Substitutions in an antibody Fv modelled against a Mesorhizobium DUF6894 family protein

Target sequence: MPRFFFDLADDGEIHPDTEGVDLPTLESVENEATRALLEIVKDQKSHGFREVAFRVRDQASQLFVVKVTFELSREVRDG

Starting Fv: VH: EVQLVQSGAEVKKPGESLKISCKGSGYNFTHSLIGWVRQMPGKGLEWMGVIFPQISDTRYSPSFQGQVTISADKSISTAYLQWSSLKASDTAMYYCARRNILLGSDGTIDGMDVWGKGTTVTVSS VL: QSVLTQPPSASGTPGQRVTISCSGSSSKFEDYEVYWYQQLPGTAPKLFIYRDNERPSGVPDRFSGSKSGTSASLAISGLRSEDEADYYCAASAGFLSPTVFGTGTKVTVL

This is the structural model for those sequences.
């Protein structure tokens, strides 16, 4: 079974996946990266900005990146 | 074999500090969360908080926020639960449990699927 | 919502069906996934149901979960003496979100 590595970027800080996950197809890898990323950010309390991504690779190459960006921007009100 | 091995029973006095441990083995420690659950004698289960060791993202129950510290050292696959000053009311069984984030073809599932055997903490004067 | 309500006890004779309710008081419960844990005396809890109605490998198919509105239910069909335990529901909106445990139900086999 192919092994894929899910390096996690949290606001630009990279946390390598040294172990990897065995999954049968690229489609299953894309689905799992998306599902897991959404669970990591779910119910996240944010002050204005956060960006979390999986940078997925096999042993040979970078394959794709899935990214979630949260941004809260407040409109300035005139008085 | 997937296991969470918890540190041994503790007998302490009020005001003392304590750090108990939960070591994961047989699985990819950084692919999962470690949650901590308290069970007071004769009572139900209480969720205390959780850590995602890969990024040190830690969340607490409102009831335990500021009362304990949850931490992890991913280089040794170990999570910790820590008190700076124990109270008699901290007397309880403390479980750690994993909750998988990355679900592979190895039969990993959602939920707290593997639990430690628990650490008994007794705090008495 | 800080706790889920369960009946304190339930009982049946061998072969009967026992159901255990788990109630949230908040509309947010509809968005939560429900889990069930069995705790045998003197042991750690064991996951019996996840994602409302899924069973881990090794859990007998006579255990079934369901969820509707602000309530969830665990059913034990063909009750056996080894089913005598405490059962806890739990709910969570996400992996890093707080988990709320139910009050627990002691199942007695008569």
């Amino acid at each position: 079974m192919p092994r894929f590595f899910f390096d996690l970027a949290d606001d630009g800080e990279i946390h390598p996946d040294t172990e990897g996950v065995d999954l049968p197809t690229l489609e299953s890898v894309e689905n799992e990266a998306t599902r897991a990323l959404l669970e990591i950010v779910k119910d996240q309390k944010s002050h204005g900005f956060r960006e979390v991504a999986f940078r997925v690779r096999d042993q040979a190459s970078q394959l794709f990146v899935v990214k979630v960006t949260f941004e809260l921007s407040r409109e300035v009100r005139d008085g | 074999e997937v296991q969470l091995v918890q540190s041994g029973a503790e007998v302490k006095k009020p005001g003392e500090s304590l750090k108990i441990s939960c070591k994961g083995s047989g699985y990819n420690f950084t692919h999962s969360l470690i949650g901590w659950v308290r069970q007071m004698p004769g009572k139900g289960l209480e969720w205390m908080g959780v850590i995602f060791p890969q990024i040190s993202d830690t969340r607490y129950s409102p009831s335990f926020q500021g009362q304990v510290t949850i931490s992890a050292d991913k280089s040794i696959s170990t999570a910790y639960l820590q008190w700076s000053s124990l109270k008699a009311s901290d007397t309880a069984m403390y479980y750690c449990a994993r909750r998988n984030i990355l679900l592979g073809s190895d039969g990993t599932i959602d939920g707290m699927d593997v639990w430690g055997k628990g650490t008994t903490v007794t705090v008495s004067s | 919502q800080s706790v889920l309500t369960q009946p304190p006890s339930a009982s049946g004779t061998p072969g009967q069906r026992v159901t255990i309710s788990c109630s949230g008081s908040s509309s947010k419960f509809e968005d939560y996934e429900v889990y069930w844990y069995q705790q045998l005396p003197g042991t750690a809890p064991k996951l019996f149901i996840y994602r409302d109605n899924e069973r881990p490998s090794g859990v007998p198919d006579r255990f079934s979960g369901s969820k509707s509105g602000t309530s969830a239910s665990l059913a034990i069909s063909g009750l056996r003496s080894e089913d005598e335990a405490d059962y806890y529901c739990a709910a969570s909106a996400g992996f890093l979100s707080p988990t709320v445990f139910g009050t627990g139900t002691k199942v007695t086999v008569l």

The site spanned a helical face (E32, R35, A36, E39, I40), strand residues including F6, L8, D10 and H15, and loops carrying D17, E19, D22 and K42. Binder residues are marked VH or VL and numbered sequentially along each chain; unmarked residues belong to the target. All structures and effects on binding were predicted computationally, not measured in a laboratory. Each variant was compared with the parent, the best design up to that point.

VH N28→D changed a CDR-H1 residue that lay against E19. The variant ranked far worse and yielded no reliable pose. A carboxylate here was probably repelled by the acidic loop bearing D17 and E19.

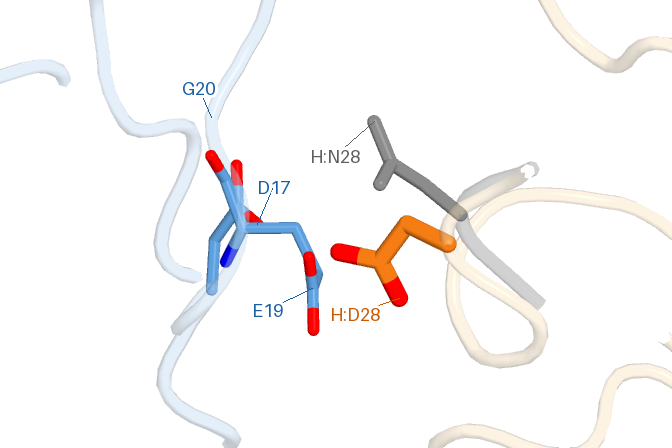
VH N28→D, overlaid on the parent's pose near D17, E19 and G20, with the old side chain gray, the new one orange and target residues blue. Only one of the repeated predictions is pictured each time, with dashes for its possible hydrogen bonds; the text follows the consensus of the predictions, so the two can differ.

VH I101→V shortened a CDR-H3 residue whose backbone hydrogen-bonded to R35. This was predicted to be highly damaging, and the complex could not be modelled with confidence. Valine has the same backbone groups, so that contact did not explain the result.

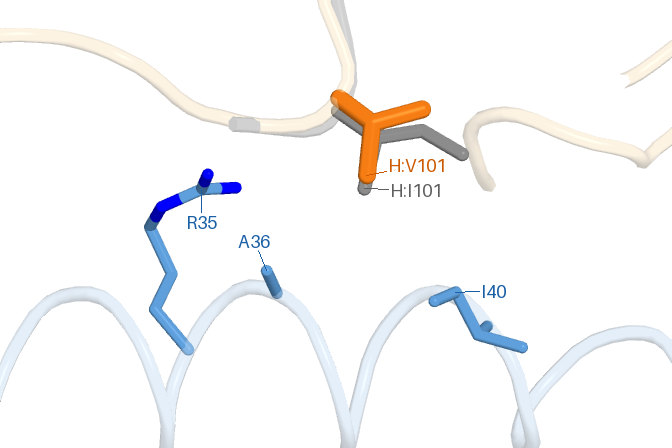
VH I101→V beside R35, A36 and I40.

In VH I55→R/VH S105→A/VL L96→I, the original residues touched D10, M1 and D22, and I40, respectively. The model judged the variant less likely to bind. VH R55 formed a salt bridge with D10 and VH A105 kept a backbone bond to D22, but the pose shifted and VL I96 met D43 instead of I40. The new charge pair may not have offset the rearrangement.

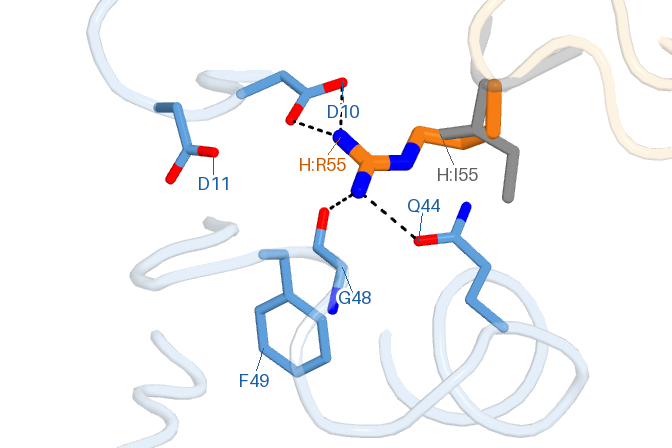
VH I55→R near D10, Q44 and G48, with the parent overlaid on the variant's pose.

VH N28→S placed a smaller side chain at the position touching E19. It ranked better and became the parent. VH S28 retained that contact and added a hydrogen bond to E19 through its own backbone, suggesting that a small, neutral residue fitted the acidic loop more closely.

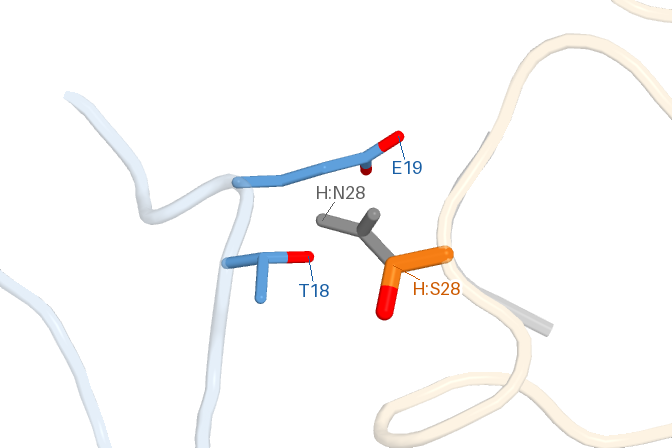
VH N28→S beside T18 and E19, with the earlier binder overlaid on the variant's pose.

VH Q54→R/VH L103→F replaced a CDR-H2 glutamine bonded to H15 and a CDR-H3 leucine resting on E32. The pair was predicted to be advantageous and was carried forward. VH R54 reached the backbone of F6 and lay along L8 and H15, while VH F103 covered both E32 and R35. Arginine's reach or the broad aromatic ring could have accounted for the gain.

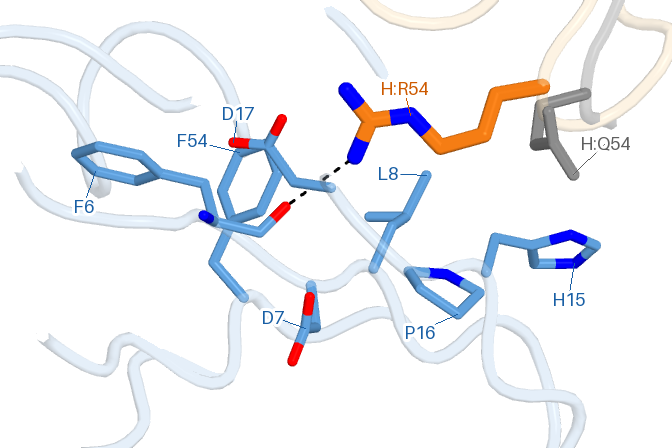
VH Q54→R among F6, L8, H15 and P16.

VH I55→M/VL F95→Y/VL S97→Q altered residues contacting L8 and H15, the helix at A36, E39 and I40, and, marginally, K42 and D43. The combination ranked far worse. VH M55 extended to D10 and I40, and VL Q97 settled against D43. VL Y95 hydrogen-bonded to R35 but left A36 and I40, a possible cost in nonpolar packing, although no single cause was established.

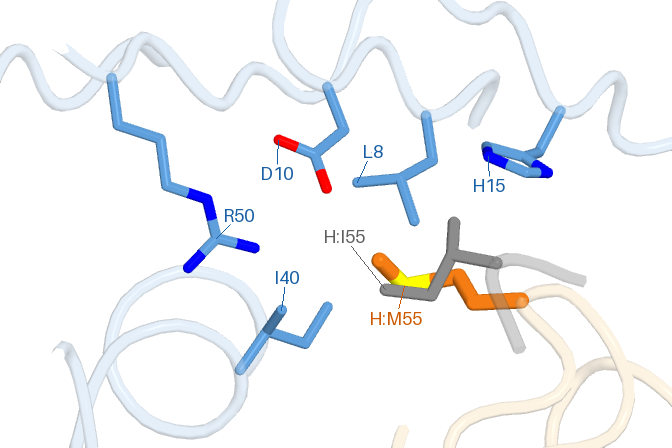
VH I55→M near L8, D10, H15 and I40.

VH I55→D introduced a charge where isoleucine had packed against L8 and H15. It was predicted to be harmful. The aspartate paired with R50 but sat close to D10, and the likely repulsion and lost packing appeared to outweigh the salt bridge.

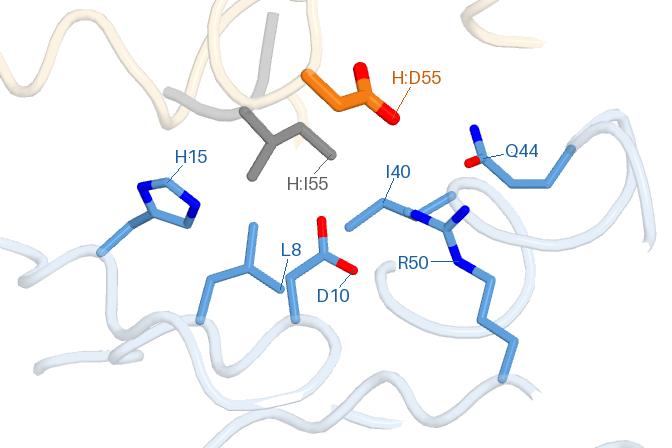
VH I55→D near L8, D10, H15 and R50.

VH R54→Q/VL G94→I/VL L96→A removed the arginine spanning F6, L8 and H15, a glycine grazing E39 and K42, and a leucine on I40. The variant ranked below the parent. VH Q54 bonded to H15 and P16 but fell short of F6 and L8, while both new VL residues only brushed K42. Lost contact with L8 or I40 was a plausible cause.

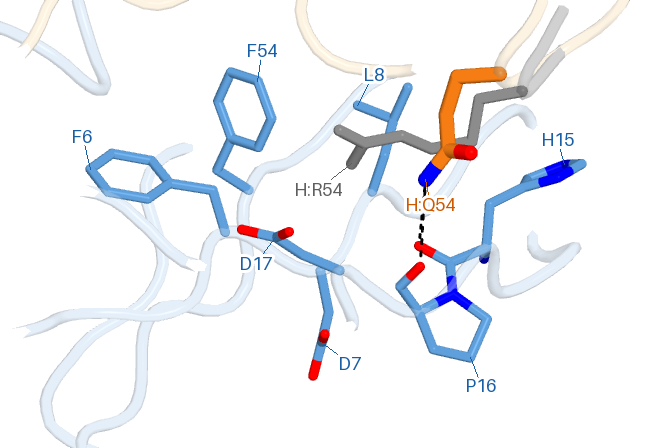
VH R54→Q near F6, L8, H15 and P16.

Before VH Y27→H/VH L102→F/VL A93→Y, these positions respectively skimmed E19, touched F6, V21 and E32, and made a backbone bond to K42. The set was predicted to be tolerated, with no clear gain, and was not kept. VH F102 also reached A36 and F54, and VL Y93 lay on K42 and D43. However, VH F103 lost its packing on E32 and VL L96 left I40, so gains and losses may have cancelled.

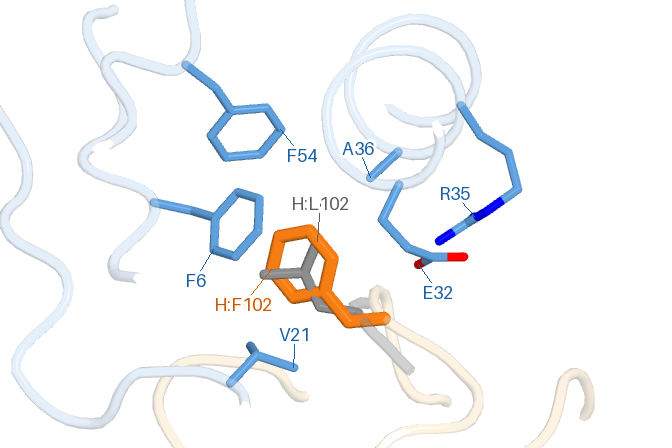
VH L102→F among F6, V21, E32, A36 and F54.

VH S28→D/VH G104→N/VL A93→G involved the serine bonded to E19, a glycine loosely adjoining V21 to L23, and the alanine bonded to K42. By the model, binding became much less likely, and no dependable pose emerged. This agreed with the earlier aspartate at VH 28, although the other substitutions may have contributed.

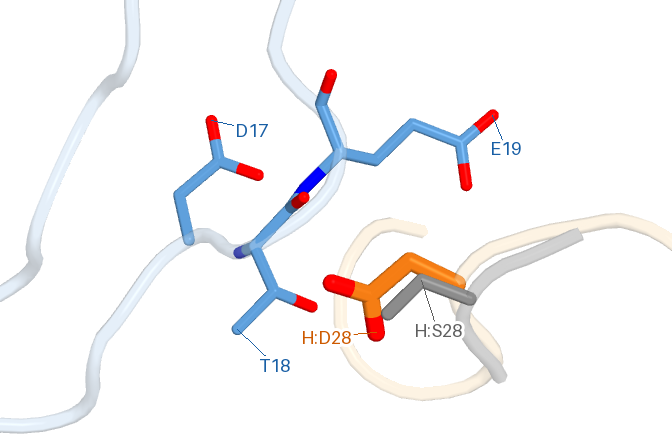
VH S28→D near D17, T18 and E19, overlaid on the parent's pose.

VH L33→I/VL G94→S changed a CDR-H1 residue without lasting target contact and the CDR-L3 glycine near E39 and K42. The pair was predicted to be harmless but no improvement, and the parent stood. VL S94 gained contact with K42, perhaps balanced by VH H31 leaving E19 and VH I55 leaving L8.

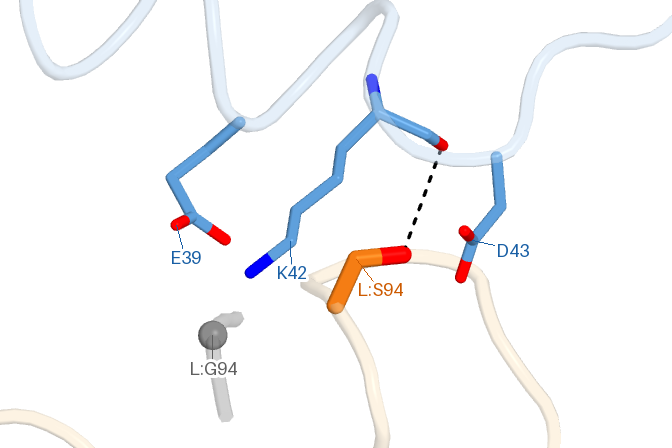
VL G94→S beside E39, K42 and D43.

VH S28→N/VH F103→P/VH D106→N replaced the serine on E19, the phenylalanine on E32 and R35, and an aspartate salt-bridged to R3. A steep fall in rank followed. The backbone bond to E19 and the salt bridge both disappeared. Proline, which lacks an amide hydrogen, lost the backbone bond to E32 and may have distorted CDR-H3, since VH I101 also lost its bond to R35.

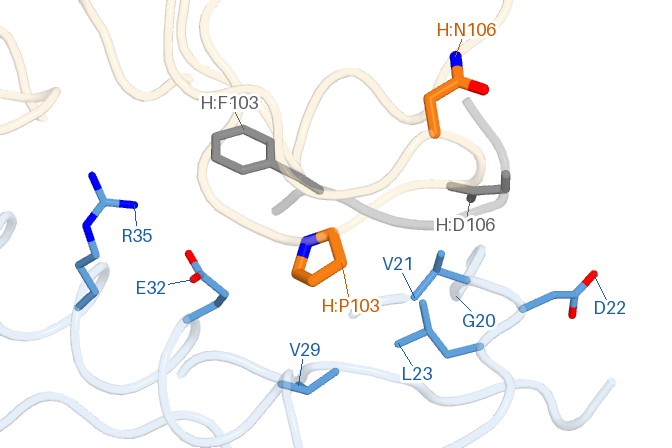
VH F103→P/VH D106→N near D22, E32 and R35.

VH L33→I/VL G94→S/VL F95→A repeated the earlier pair and also removed the ring lying over A36, E39 and I40. This variant was more likely to bind, by the model, and became the parent. VL A95 kept the backbone bond to E39, VH I101 now packed against I40, and VH R59 reached Q44 and the K42 backbone. Because the pair alone had been neutral, the gain in this background traced to VL F95→A, which probably made room for neighbouring loops.

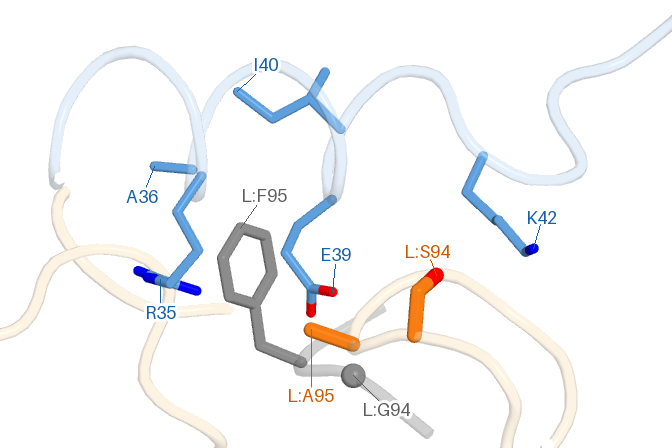
VL F95→A/VL G94→S beside A36, E39, I40 and K42.

VH R54→H exchanged the arginine that packed on L8 and H15 and bonded to the F6 and H15 backbones. Its predicted effect was severely damaging. Histidine hydrogen-bonded to D10 and H15 but missed F6, the pose moved, and VH H31 lost its bond to D17. Arginine's long reach to the strand backbone thus seemed to hold the binder in register.

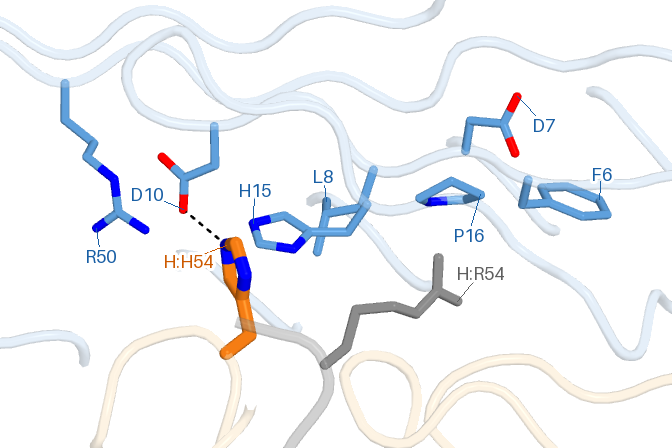
VH R54→H near F6, L8, D10 and H15.

VH R54→V/VH R59→L/VH I101→M replaced that same arginine, another bonded to the I40 and K42 backbones, and the isoleucine at R35 and I40. The variant ranked far below the parent. VH V54 touched only H15 and VH L59 made no stable contact, although VH M101 spread across A36, E39 and I40. Losing the arginines' hydrogen bonds was a likely explanation.

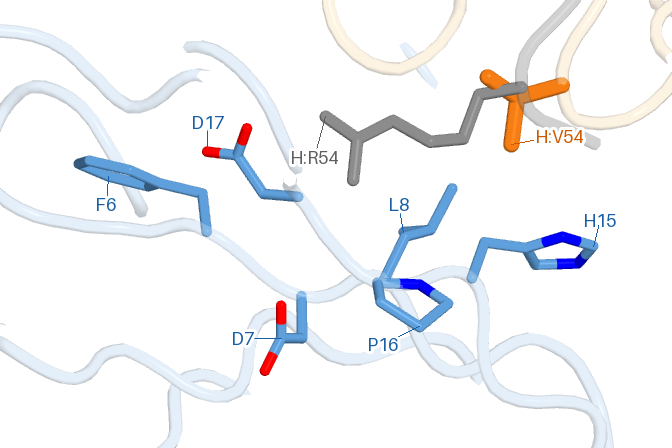
VH R54→V near F6, L8 and H15.

VL A93→D/VL S94→N changed an alanine lightly touching E39, K42 and D43 and a serine resting on E39 and K42. The pair was predicted to be harmful. VL D93 formed a salt bridge with K42 but approached the like-charged D43. VL N94 bonded to D43 while leaving E39, and VL S97 lost its packing on D43. Repulsion and lost packing may have outweighed the new bonds.

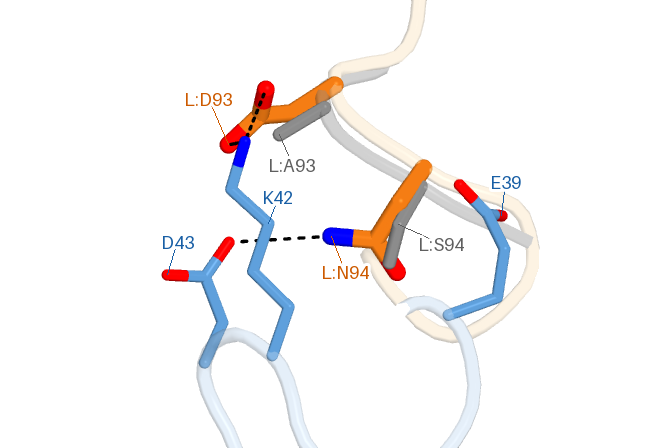
VL A93→D/VL S94→N beside E39, K42 and D43.

The best design carried VH N28→S/L33→I/Q54→R/L103→F and VL G94→S/F95→A. It ranked far above the starting Fv, and its interface was predicted with confidence.

Final Fv: VH: EVQLVQSGAEVKKPGESLKISCKGSGYSFTHSIIGWVRQMPGKGLEWMGVIFPRISDTRYSPSFQGQVTISADKSISTAYLQWSSLKASDTAMYYCARRNILFGSDGTIDGMDVWGKGTTVTVSS VL: QSVLTQPPSASGTPGQRVTISCSGSSSKFEDYEVYWYQQLPGTAPKLFIYRDNERPSGVPDRFSGSKSGTSASLAISGLRSEDEADYYCAASASALSPTVFGTGTKVTVL

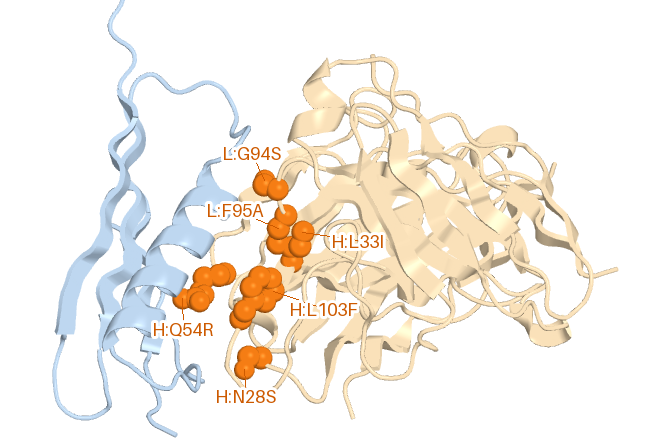
The final complex, with the target pale blue, the binder pale orange and side chains that differ from the start as orange spheres.

Overall, the predictions favored a small, neutral residue at VH 28 beside E19, arginine at VH 54 reaching the F6 and H15 backbones, and isoleucine at VH 55 against L8 and H15. Along the helix, they favored isoleucine at VH 101, a residue at VH 103 able to keep the backbone bond to E32, and alanine rather than an aromatic ring at VL 95. The best model also retained VH H31 on D17, VH R59 on the I40 and K42 backbones, VH L102 on F6 and V21, VH S105 on D22, and VH F52 and VL L96 on I40, though none was tested alone. The predictions disfavored aspartate near E19 or D10, histidine at VH 54 and valine at VH 101, and, less certainly, aspartate near D43 and proline at VH 103. A new salt bridge was not enough on this surface, where the basic R50 and K42 each had an acidic neighbour.